# Fitting an antibody Fv to a bacterial PIN domain

The binder covers a patch formed by several helices, a short strand and the loops around them on a bacterial PIN domain-containing protein. This surface mixes acidic and basic side chains with exposed backbone and a few aromatic and aliphatic residues. All structures and binding effects described here are computed, and none has been tested by experiment.

Target sequence: MASKKQQLELFKKEKEEIYCIDASSIINLFRHSGLRYSPYPEDIFPGLWEKLEKLIKTGRLISLSHNTVLKEVRERDDEAKKWCEKHKKIFKDIDDCQISKIEDIKTQYSKRHWEAEINRKGREWADPWVIALAICEEALIISDEKNAPDRIPYIANHFGITTLNLMDFFRKIGLRLK

Starting antibody Fv: VH: EVQLVQSGPELKKPGASVKVSCKASGYTSTAYNMNWVRQAPGQGLEWMGWIQIALGKPTYADDFKGRFVFSLDTSVSTAYLQISSLKAEDTAVYYCERRAGGDNWGQGTLVTVSS VL: DIQVTQSPSSLSASVGDRVTITCITSTDVNGFLNWYQQKPGKVPKLLISGAINLQPGVPSRFSGSGSGTDFTLTISSLQPEDVATYYCLQDWQTPWTFGQGTKVEIK

Folding the sequences together gives this model.
């Protein structure tokens, strides 16, 4: 049997999770595709928004600032825009670690898909950089994308990073509706 | 800097069960999947599957569906491989492996199944 | 399942020789091909990911090339410490599959 000191040291080595959220999932917090109303109104879901605030204040919710979230927010939802402006600290700039990962990530996309996304979105295509950020921060990715070739969950699995959809994320942070 | 430390060698008889542990030392994120890889004596590497640590969701290669079970301690620092109804052909070194921006392998656990 | 055929199964070469190892997959793996080195009695070590991406700390004499179904690991100048078995791994689709290995020895 391990000594009491050794058991206490094992418990002290727990790591708090960091979550890297993609742009579409931020948008989905304020609206679902095809719906006209907020899916998680703060008066009905105060527990969700409280948990998100705690993650933000402790540096455990991050995202990429590479302009994708801000562009989509400007075009689609005033509430999402306000929320993003209030919480600018979650949006990380591209750094040297992410740059060091991007070539590995690029080779995991089909050449045809990579070129198509670059042609369509240019520098505003954030997906590879979301994955780079998650690798560098050892973070779970939050994304509602399908687990399919050329999509975030599939590419992230190659690097051994787990992607949570929003419902899995809510369960992971212990959200309860009563 | 994360090290994966596996349990020691096991000698078992056919029909028994074995549980191999793989403990991550130091702080580690649950963001990573844990892979299991088998290597029979003198043979090549064989991917058995993975478990998504954050979700507790295993994925098995077809040859390992059934008698092989991946699991986690609730503490999230230890992954387990359990093999039931052991056969002589299960004799192998079993590795846990985590991709952490590169790769990170446990030292391997020799399981010997002999009458 | 994607089959991975590695050749040769073994080779013997002199120090300084250029060594090539080939991995052929049964279907296009879209560059999802990795190379591992395993020295006798040691754990495997990732050398190259994504067909071409040399891992940190791996000597520059190692390189990967190829696309589609045909992939090559090259050691430009074989060294005594390169005695090992080399494996390719496709991680395009589950189940992930290793090649059967190539044992490299010094003459």
């Amino acid at each position: 049997m391990a000594s009491k000191k050794q058991q206490l040291e094992l418990f002290k080595k727990e790591k708090e999770e960091i979550y890297c959220i993609d742009a579409s999932s931020i948008i989905n917090l304020f609206r679902h595709s095809g719906l006209r109303y907020s899916p998680y109104p703060e008066d009905i879901f105060p527990g969700l928004w409280e948990k998100l605030e705690k993650l933000i204040k402790t540096g455990r919710l991050i995202s990429l600032s590479h302009n994708t979230v801000l562009k989509e927010v400007r075009e689609r939802d005033d509430e999402a825009k306000k929320w993003c402006e209030k919480h600018k600290k979650i949006f990380k700039d591209i750094d040297d670690c992410q740059i060091s990962k991007i070539e590995d990530i690029k080779t995991q996309y089909s050449k045809r898909h990579w070129e198509a996304e670059i042609n369509r979105k240019g520098r505003e295509w954030a997906d590879p950089w979301v994955i780079a950020l998650a690798i560098c921060e050892e973070a779970l990715i939050i994304s509602d994308e399908k687990n399919a070739p050329d999509r975030i969950p599939y590419i992230a699995n190659h690097f051994g990073i787990t992607t949570l959809n929003l419902m899995d994320f809510f369960r992971k942070i212990g959200l309860r509706l009563k | 800097e994360v090290q994966l430390v596996q349990s020691g060698p096991e000698l078992k008889k056919p029909g028994a069960s074995v549980k191999v542990s793989c403990k991550a030392s130091g702080y580690t994120s649950t963001a990573y999947n844990m892979n299991w890889v088998r290597q029979a004596p003198g043979q090549g590497l064989e991917w058995m599957g993975w478990i998504q640590i954050a979700l507790g969701k295993p994925t098995y290669a077809d040859d390992f569906k059934g008698r092989f079970v991946f699991s986690l301690d609730t503490s999230v620092s230890t992954a387990y491989l359990q093999i039931s109804s052991l056969k002589a052909e299960d004799t192998a070194v079993y590795y846990c492996e985590r991709r952490a921006g590169g790769d990170n392998w446990g030292q391997g656990t020799l399981v010997t199944v002999s009458s | 399942d994607i089959q991975v055929t590695q050749s040769p199964s073994s080779l013997s070469a002199s120090v300084g020789d250029r060594v090539t190892i080939t991995c052929i997959t049964s279907t296009d793996v879209n560059g999802f091909l990795n190379w591992y080195q395993q020295k006798p009695g040691k754990v495997p070590k990732l050398l190259i990911s994504g067909a071409i991406n040399l891992q940190p700390g791996v000597p520059s004499r190692f390189s990967g090339s190829g696309s589609g179904t045909d992939f090559t690991l090259t050691i430009s100048s074989l060294q005594p410490e390169d005695v090992a078995t080399y494996y390719c791994l496709q991680d395009w689709q589950t189940p992930w599959t290793f090649g059967q290995g190539t044992k490299v020895e010094i003459k």

The prefixes H: and L: mark the binder's heavy and light chains, and residues without a prefix belong to the target. Numbering runs sequentially along each chain and follows no antibody scheme. Each mutant is compared with the parent sequence, meaning the best design up to that point.

## The heavy-chain loops and the Y154–H158 helix

What does H:R99->K/H:G101->D do in CDR-H3?

It brings a large predicted loss, and the mutant cannot be placed reliably on the target. In the parent sequence, H:R99 hydrogen-bonds to the backbone of H158 and rests against F159, while H:G101 only grazes K101 and I135. Lysine keeps the charge but lacks arginine's flat, multi-donor tip, and aspartate adds a charged side chain where there was none. Either mutation could be responsible.

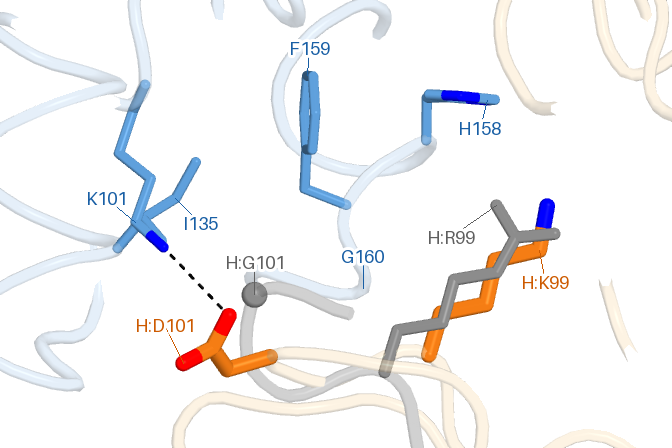
H:R99->K/H:G101->D is shown near K101, I135, H158 and F159, with old side chains in gray, new ones in orange and target residues in blue. Each close-up shows one of several predicted models, with close polar atoms joined by dashes; a bond that most other predictions lack is treated as absent in the text.

How does H:S29->I fare in CDR-H1?

This mutant underperforms in silico and yields no dependable model of the complex. The original serine lies against K15 and hydrogen-bonds to the backbone of E138. Isoleucine has no hydroxyl and is bulkier, so it probably suits this polar spot poorly.

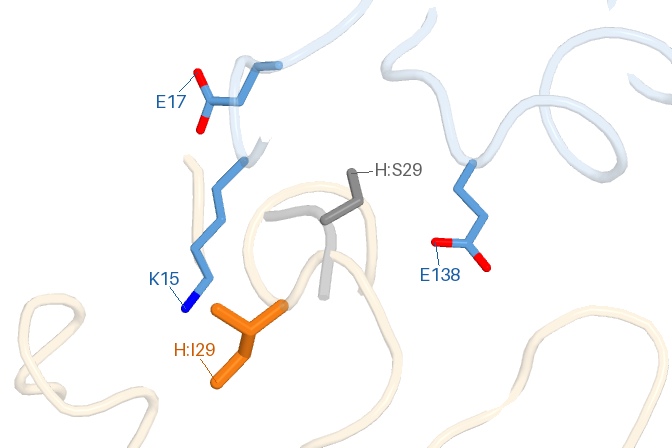
H:S29->I is shown with K15, E17 and E138.

What follows from L:W92->Y in CDR-L3?

The result is a large predicted gain, and this mutant becomes the parent sequence. Tryptophan lies against P149 and Y154, with a hydrogen bond from its backbone to Y154. Tyrosine gives up P149 but keeps both interactions with Y154.

Elsewhere, H:Y32 gains a hydrogen bond to E138 and the framework residue L:S49 gains one to H158, while L:N53 loses its bond to D104. The smaller ring may let both chains settle more favorably, which would place the benefit mostly away from the mutated residue.

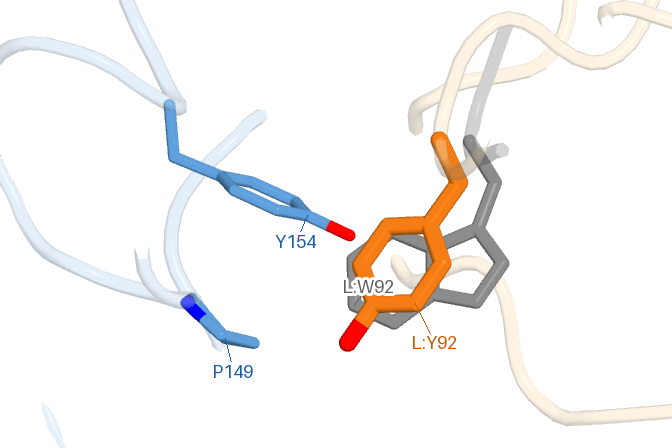
L:W92->Y is shown beside P149 and Y154.

What happens when H:G101->L adds a side chain to CDR-H3?

The mutant underperforms by a wide margin in silico. Glycine makes no lasting contact in the parent sequence, and leucine now reaches I135, a reasonable hydrophobic partner. However, the side chains of L:S49 and L:D91 both lose their hydrogen bonds to H158, and L:D91 bonds to it through the backbone instead. The added bulk, or the loss of glycine's flexibility, seems to disturb the arrangement around the histidine.

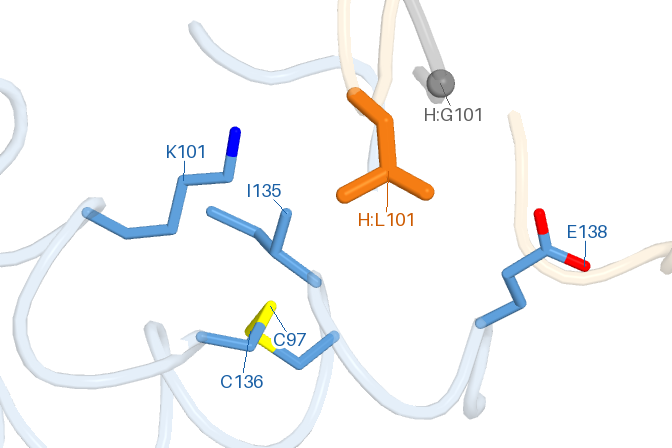
H:G101->L is shown with K101, I135, C136 and E138.

## The light-chain face and the edges of the patch

How does the pair L:G31->R/L:D91->A compare with the parent sequence?

It gives a predicted loss. Arginine lies against T107, which glycine only brushes, but it also brings positive charge close to K111. Alanine gives up aspartate's hydrogen bond to H158 and nearly all contact with that residue. The L:S49 bond to H158 goes too, although L:N53 regains its bond to D104. Stripping polar partners from the histidine is a plausible cause, but charge repulsion may contribute.

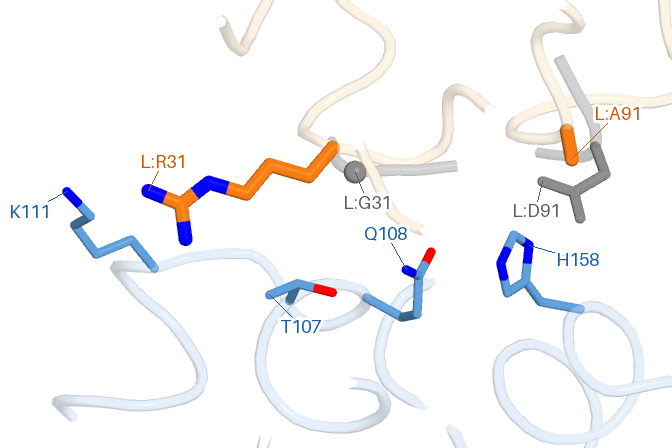
L:G31->R/L:D91->A is shown with T107, Q108, K111 and H158.

What is the effect of L:N30->F in CDR-L1?

Predicted binding weakens. Asparagine sits against S110, whereas the larger phenylalanine hardly reaches it. The ring finds no other partner, so the mutation probably leaves a hydrophobic group unused at a polar edge.

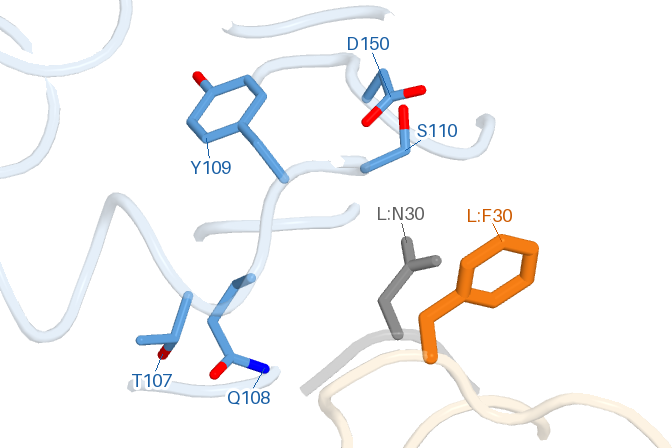
L:N30->F is shown near Q108, Y109, S110 and D150.

Where does H:L55->M/H:R99->N lead?

It leads to a large predicted loss, with no trustworthy bound arrangement. H:L55 in CDR-H2 normally rests on L164 and D168, and methionine replaces its branched shape with a more flexible chain. Asparagine is uncharged and probably too short to reproduce the bond from H:R99 to the H158 backbone. This is another loss involving H:R99, though the methionine may share the blame.

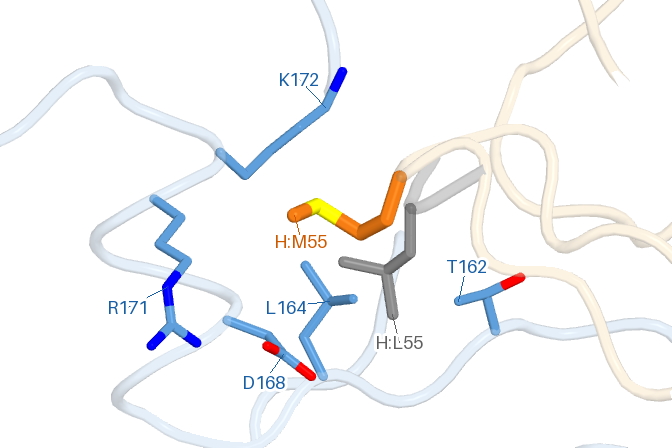
H:L55->M is shown with T162, L164, D168 and K172.

What does L:T94->L change in CDR-L3?

The prediction is essentially unchanged, and the parent sequence keeps its threonine. Neither residue makes a persistent contact with the target, so the added hydrophobic surface appears to have nothing to cover.

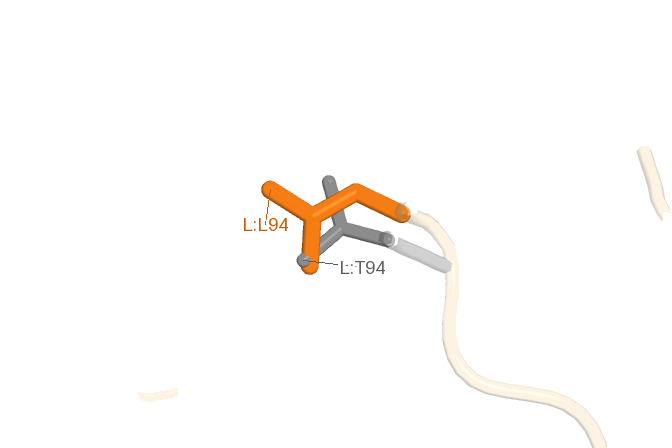
L:T94->L is shown with no target residue close enough to be drawn.

How does the extra hydroxyl of L:F32->Y play out?

The mutant underperforms in silico. Like phenylalanine, tyrosine contacts Q108, Y154 and H158, and it adds a hydrogen bond to the Q108 backbone. Meanwhile, the bond between L:S49 and H158 disappears. Accommodating the hydroxyl may shift the ring or its neighbors enough to cost more than the new bond returns.

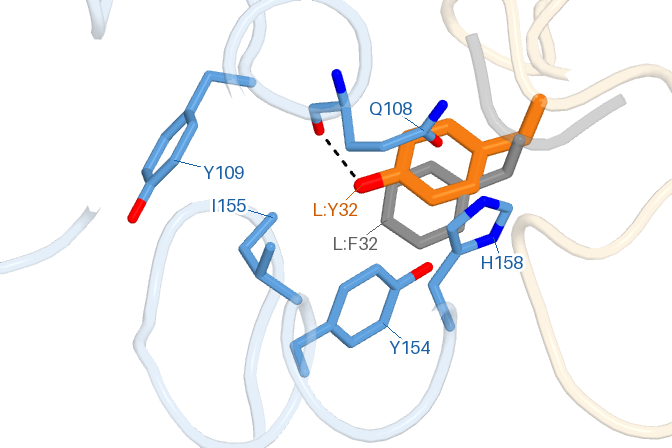
L:F32->Y is shown among Q108, Y154, I155 and H158.

What comes of H:Y27->D/L:S49->V, with one mutation in each chain?

A large predicted loss follows, and the binding mode becomes uncertain. In the parent sequence, H:Y27 lies against K13 and L:S49 hydrogen-bonds to H158. Aspartate might complement a lysine, but it offers none of the ring's broad surface, and valine cannot form serine's side-chain bond. The two effects cannot be separated.

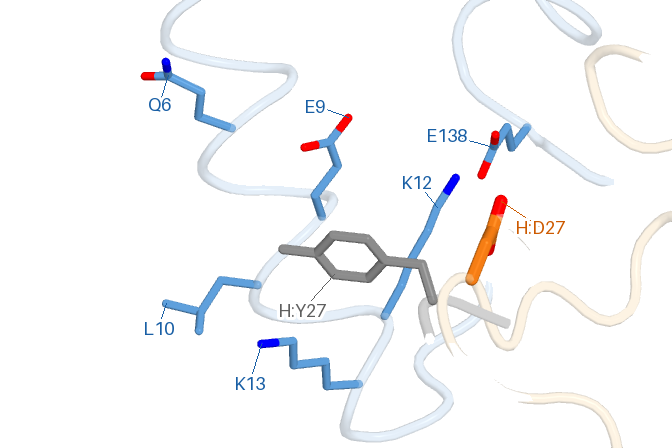
H:Y27->D is shown near E9, K12, K13 and E138, with the mutant laid onto the pose of the parent sequence.

What happens when the CDR-H3 leucine is paired with a CDR-L2 arginine in H:G101->L/L:N53->R?

This combination falls far behind in silico. Leucine again contacts I135. Arginine forms salt bridges with E103 and D104, replacing an asparagine that touches D104 and hydrogen-bonds to T107. That bond is lost, as are the contact of L:I52 with T107 and the bond from H:Y32 to E138. H:G101->L gives a large predicted loss alone, so the salt bridges evidently do not rescue it, and the arginine's own value stays unknown.

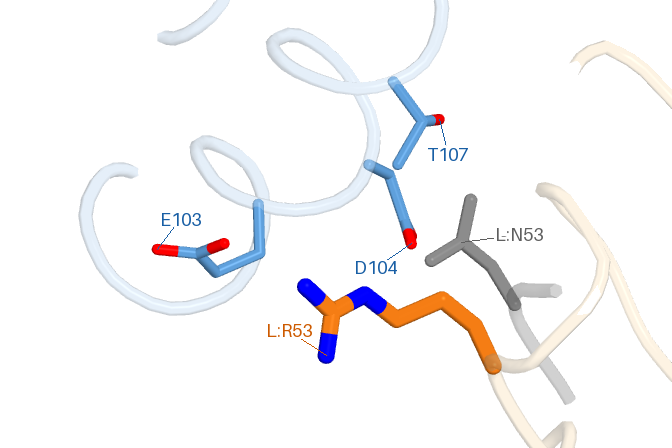
L:N53->R is shown with E103, D104 and T107.

How does L:G31->R/L:W96->F perform?

It outperforms the parent sequence in silico and takes its place, carrying both mutations forward. L:R31 lies against T107, and its backbone hydrogen-bonds to Q108, where glycine has only a glancing contact. L:W96 just brushes N157, and phenylalanine makes no sustained contact. L:N30 also leaves S110.

The new hold on T107 and Q108 is a plausible source of the gain, but neither mutation is tested alone, and the smaller ring could help indirectly. Unlike the earlier mutant with L:R31, this one retains L:D91, which suggests that the alanine contributes to that earlier loss.

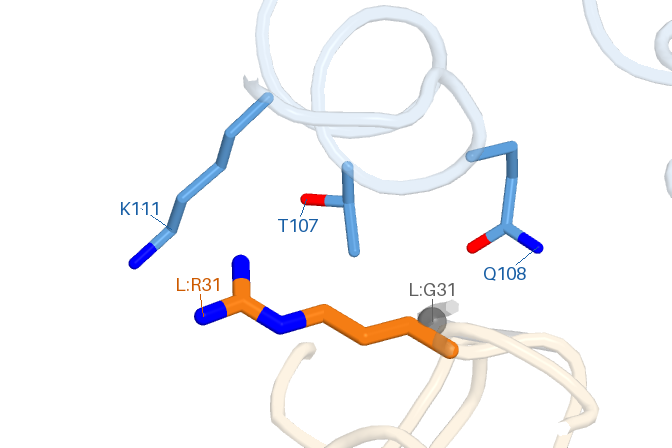
L:G31->R is shown with T107, Q108 and K111.

## The H158 region and the L140 strand

What does an aromatic ring do in H:R99->Y?

It produces a predicted loss. Tyrosine keeps the contact with F159 but lacks arginine's hydrogen bond to the H158 backbone. Because this mutation stands alone, it gives the clearest evidence that the position needs more than packing. A long, positively charged donor is a natural match for an exposed backbone carbonyl.

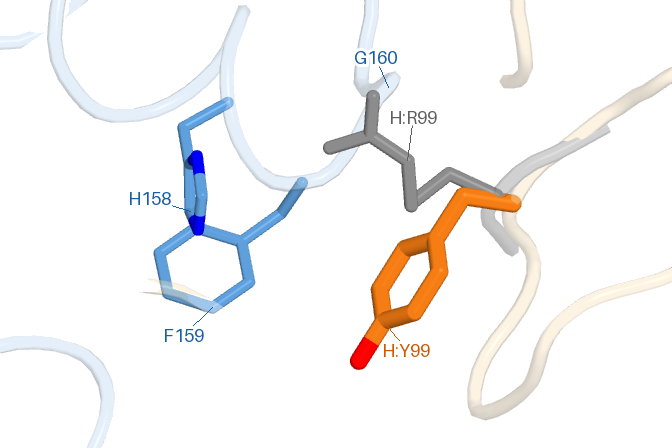
H:R99->Y is shown beside H158, F159 and G160.

How do the two aliphatic replacements in H:T30->L/L:F32->V fare?

Together they cause a large predicted loss. Leucine still touches E17 but cannot make threonine's hydrogen bond to it. Valine keeps contact with Q108 and H158 but no longer reaches Y154. The bonds from L:R31 to Q108 and from L:S49 to H158 also vanish, while H:L55 gains contact with T162 and L:N53 bonds to D104 again. Each mutation removes an interaction, so both may contribute.

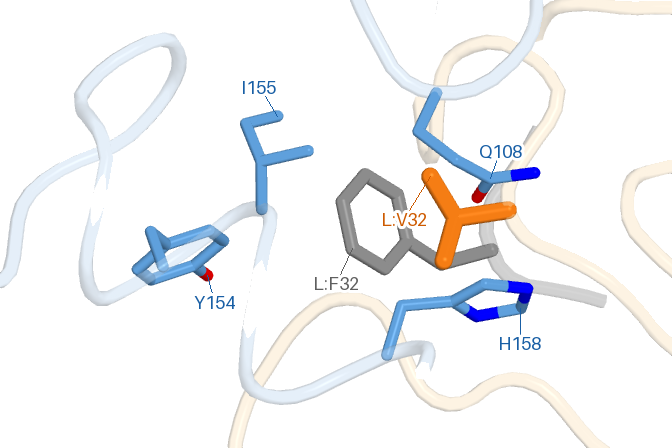
L:F32->V is shown with Q108, Y154, I155 and H158.

What is the outcome of H:A54->L in CDR-H2?

The mutant underperforms severely in silico, and no convincing complex emerges. Alanine rests its methyl group on L140 while its backbone hydrogen-bonds to K172. Leucine is chemically compatible with L140, so the likelier problem is that the loop sits too close to the target to make room for it.

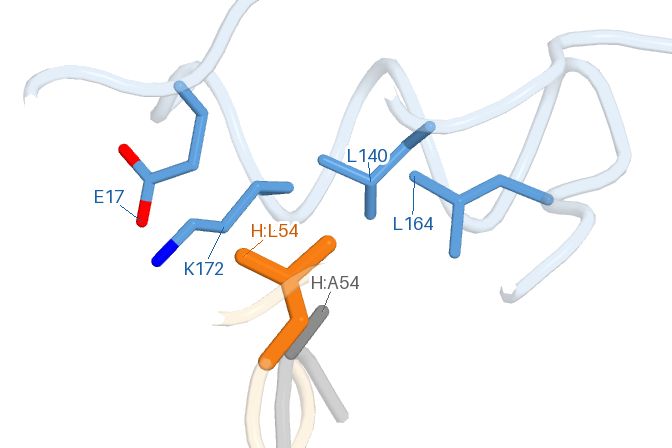
H:A54->L is shown with E17, L140, L164 and K172.

And what of H:A54->T/L:R31->Q?

Here too the predicted loss is large, and the binder's position is unresolved. Threonine puts a branched, polar group where alanine meets L140. Glutamine shortens and neutralizes the side chain that lies against T107. Crowding at H:A54 would fit both replacements tried there, although the glutamine's share is unknown.

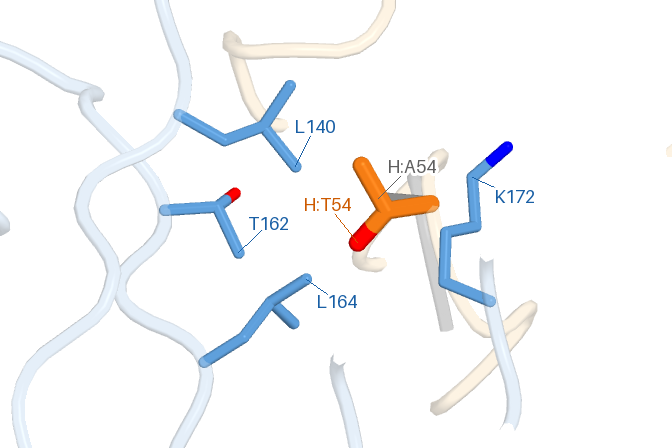
H:A54->T is shown with L140, T162, L164 and K172.

## What this target wants from a binder

The best design carries L:G31->R/L:W92->Y/L:W96->F and leaves the heavy chain unchanged. It far outperforms the starting sequence in silico, and its interface is modeled with confidence.

Final sequence: VH: EVQLVQSGPELKKPGASVKVSCKASGYTSTAYNMNWVRQAPGQGLEWMGWIQIALGKPTYADDFKGRFVFSLDTSVSTAYLQISSLKAEDTAVYYCERRAGGDNWGQGTLVTVSS VL: DIQVTQSPSSLSASVGDRVTITCITSTDVNRFLNWYQQKPGKVPKLLISGAINLQPGVPSRFSGSGSGTDFTLTISSLQPEDVATYYCLQDYQTPFTFGQGTKVEIK

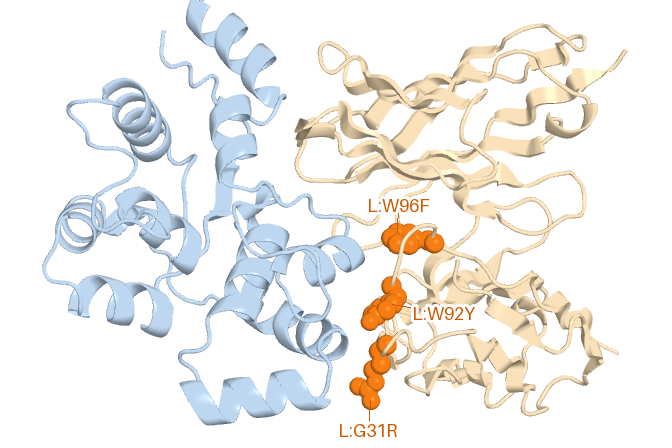
The whole final complex is shown with the target in pale blue, the binder in pale orange and the side chains that differ from the start as orange spheres.

The predictions favor a binder that surrounds H158 with polar partners: aspartate at L:91, serine at L:49 and arginine at H:99 reaching the backbone. They also favor phenylalanine at L:32, spanning Q108, Y154 and H158, and tyrosine over tryptophan at L:92 against Y154. Arginine at L:31 on T107 is supported only together with phenylalanine at L:96 and with L:D91 retained.

On the heavy chain, the models prefer small hydroxyl-bearing residues at H:29 and H:30, facing E138 and E17, along with alanine at H:54 against L140 and glycine at H:101. H:A31, H:Y32 and H:N33 hold the region formed by E138–L140 and G160–T162, though no mutant tests them.

The predictions argue against adding bulk at H:54 or H:101, replacing hydrogen-bonding side chains with hydrophobic ones, and placing phenylalanine at the polar edge near S110. A new hydrogen bond, salt bridge or hydrophobic contact is no assurance of a predicted gain, especially when it comes at the expense of the bonds around H158.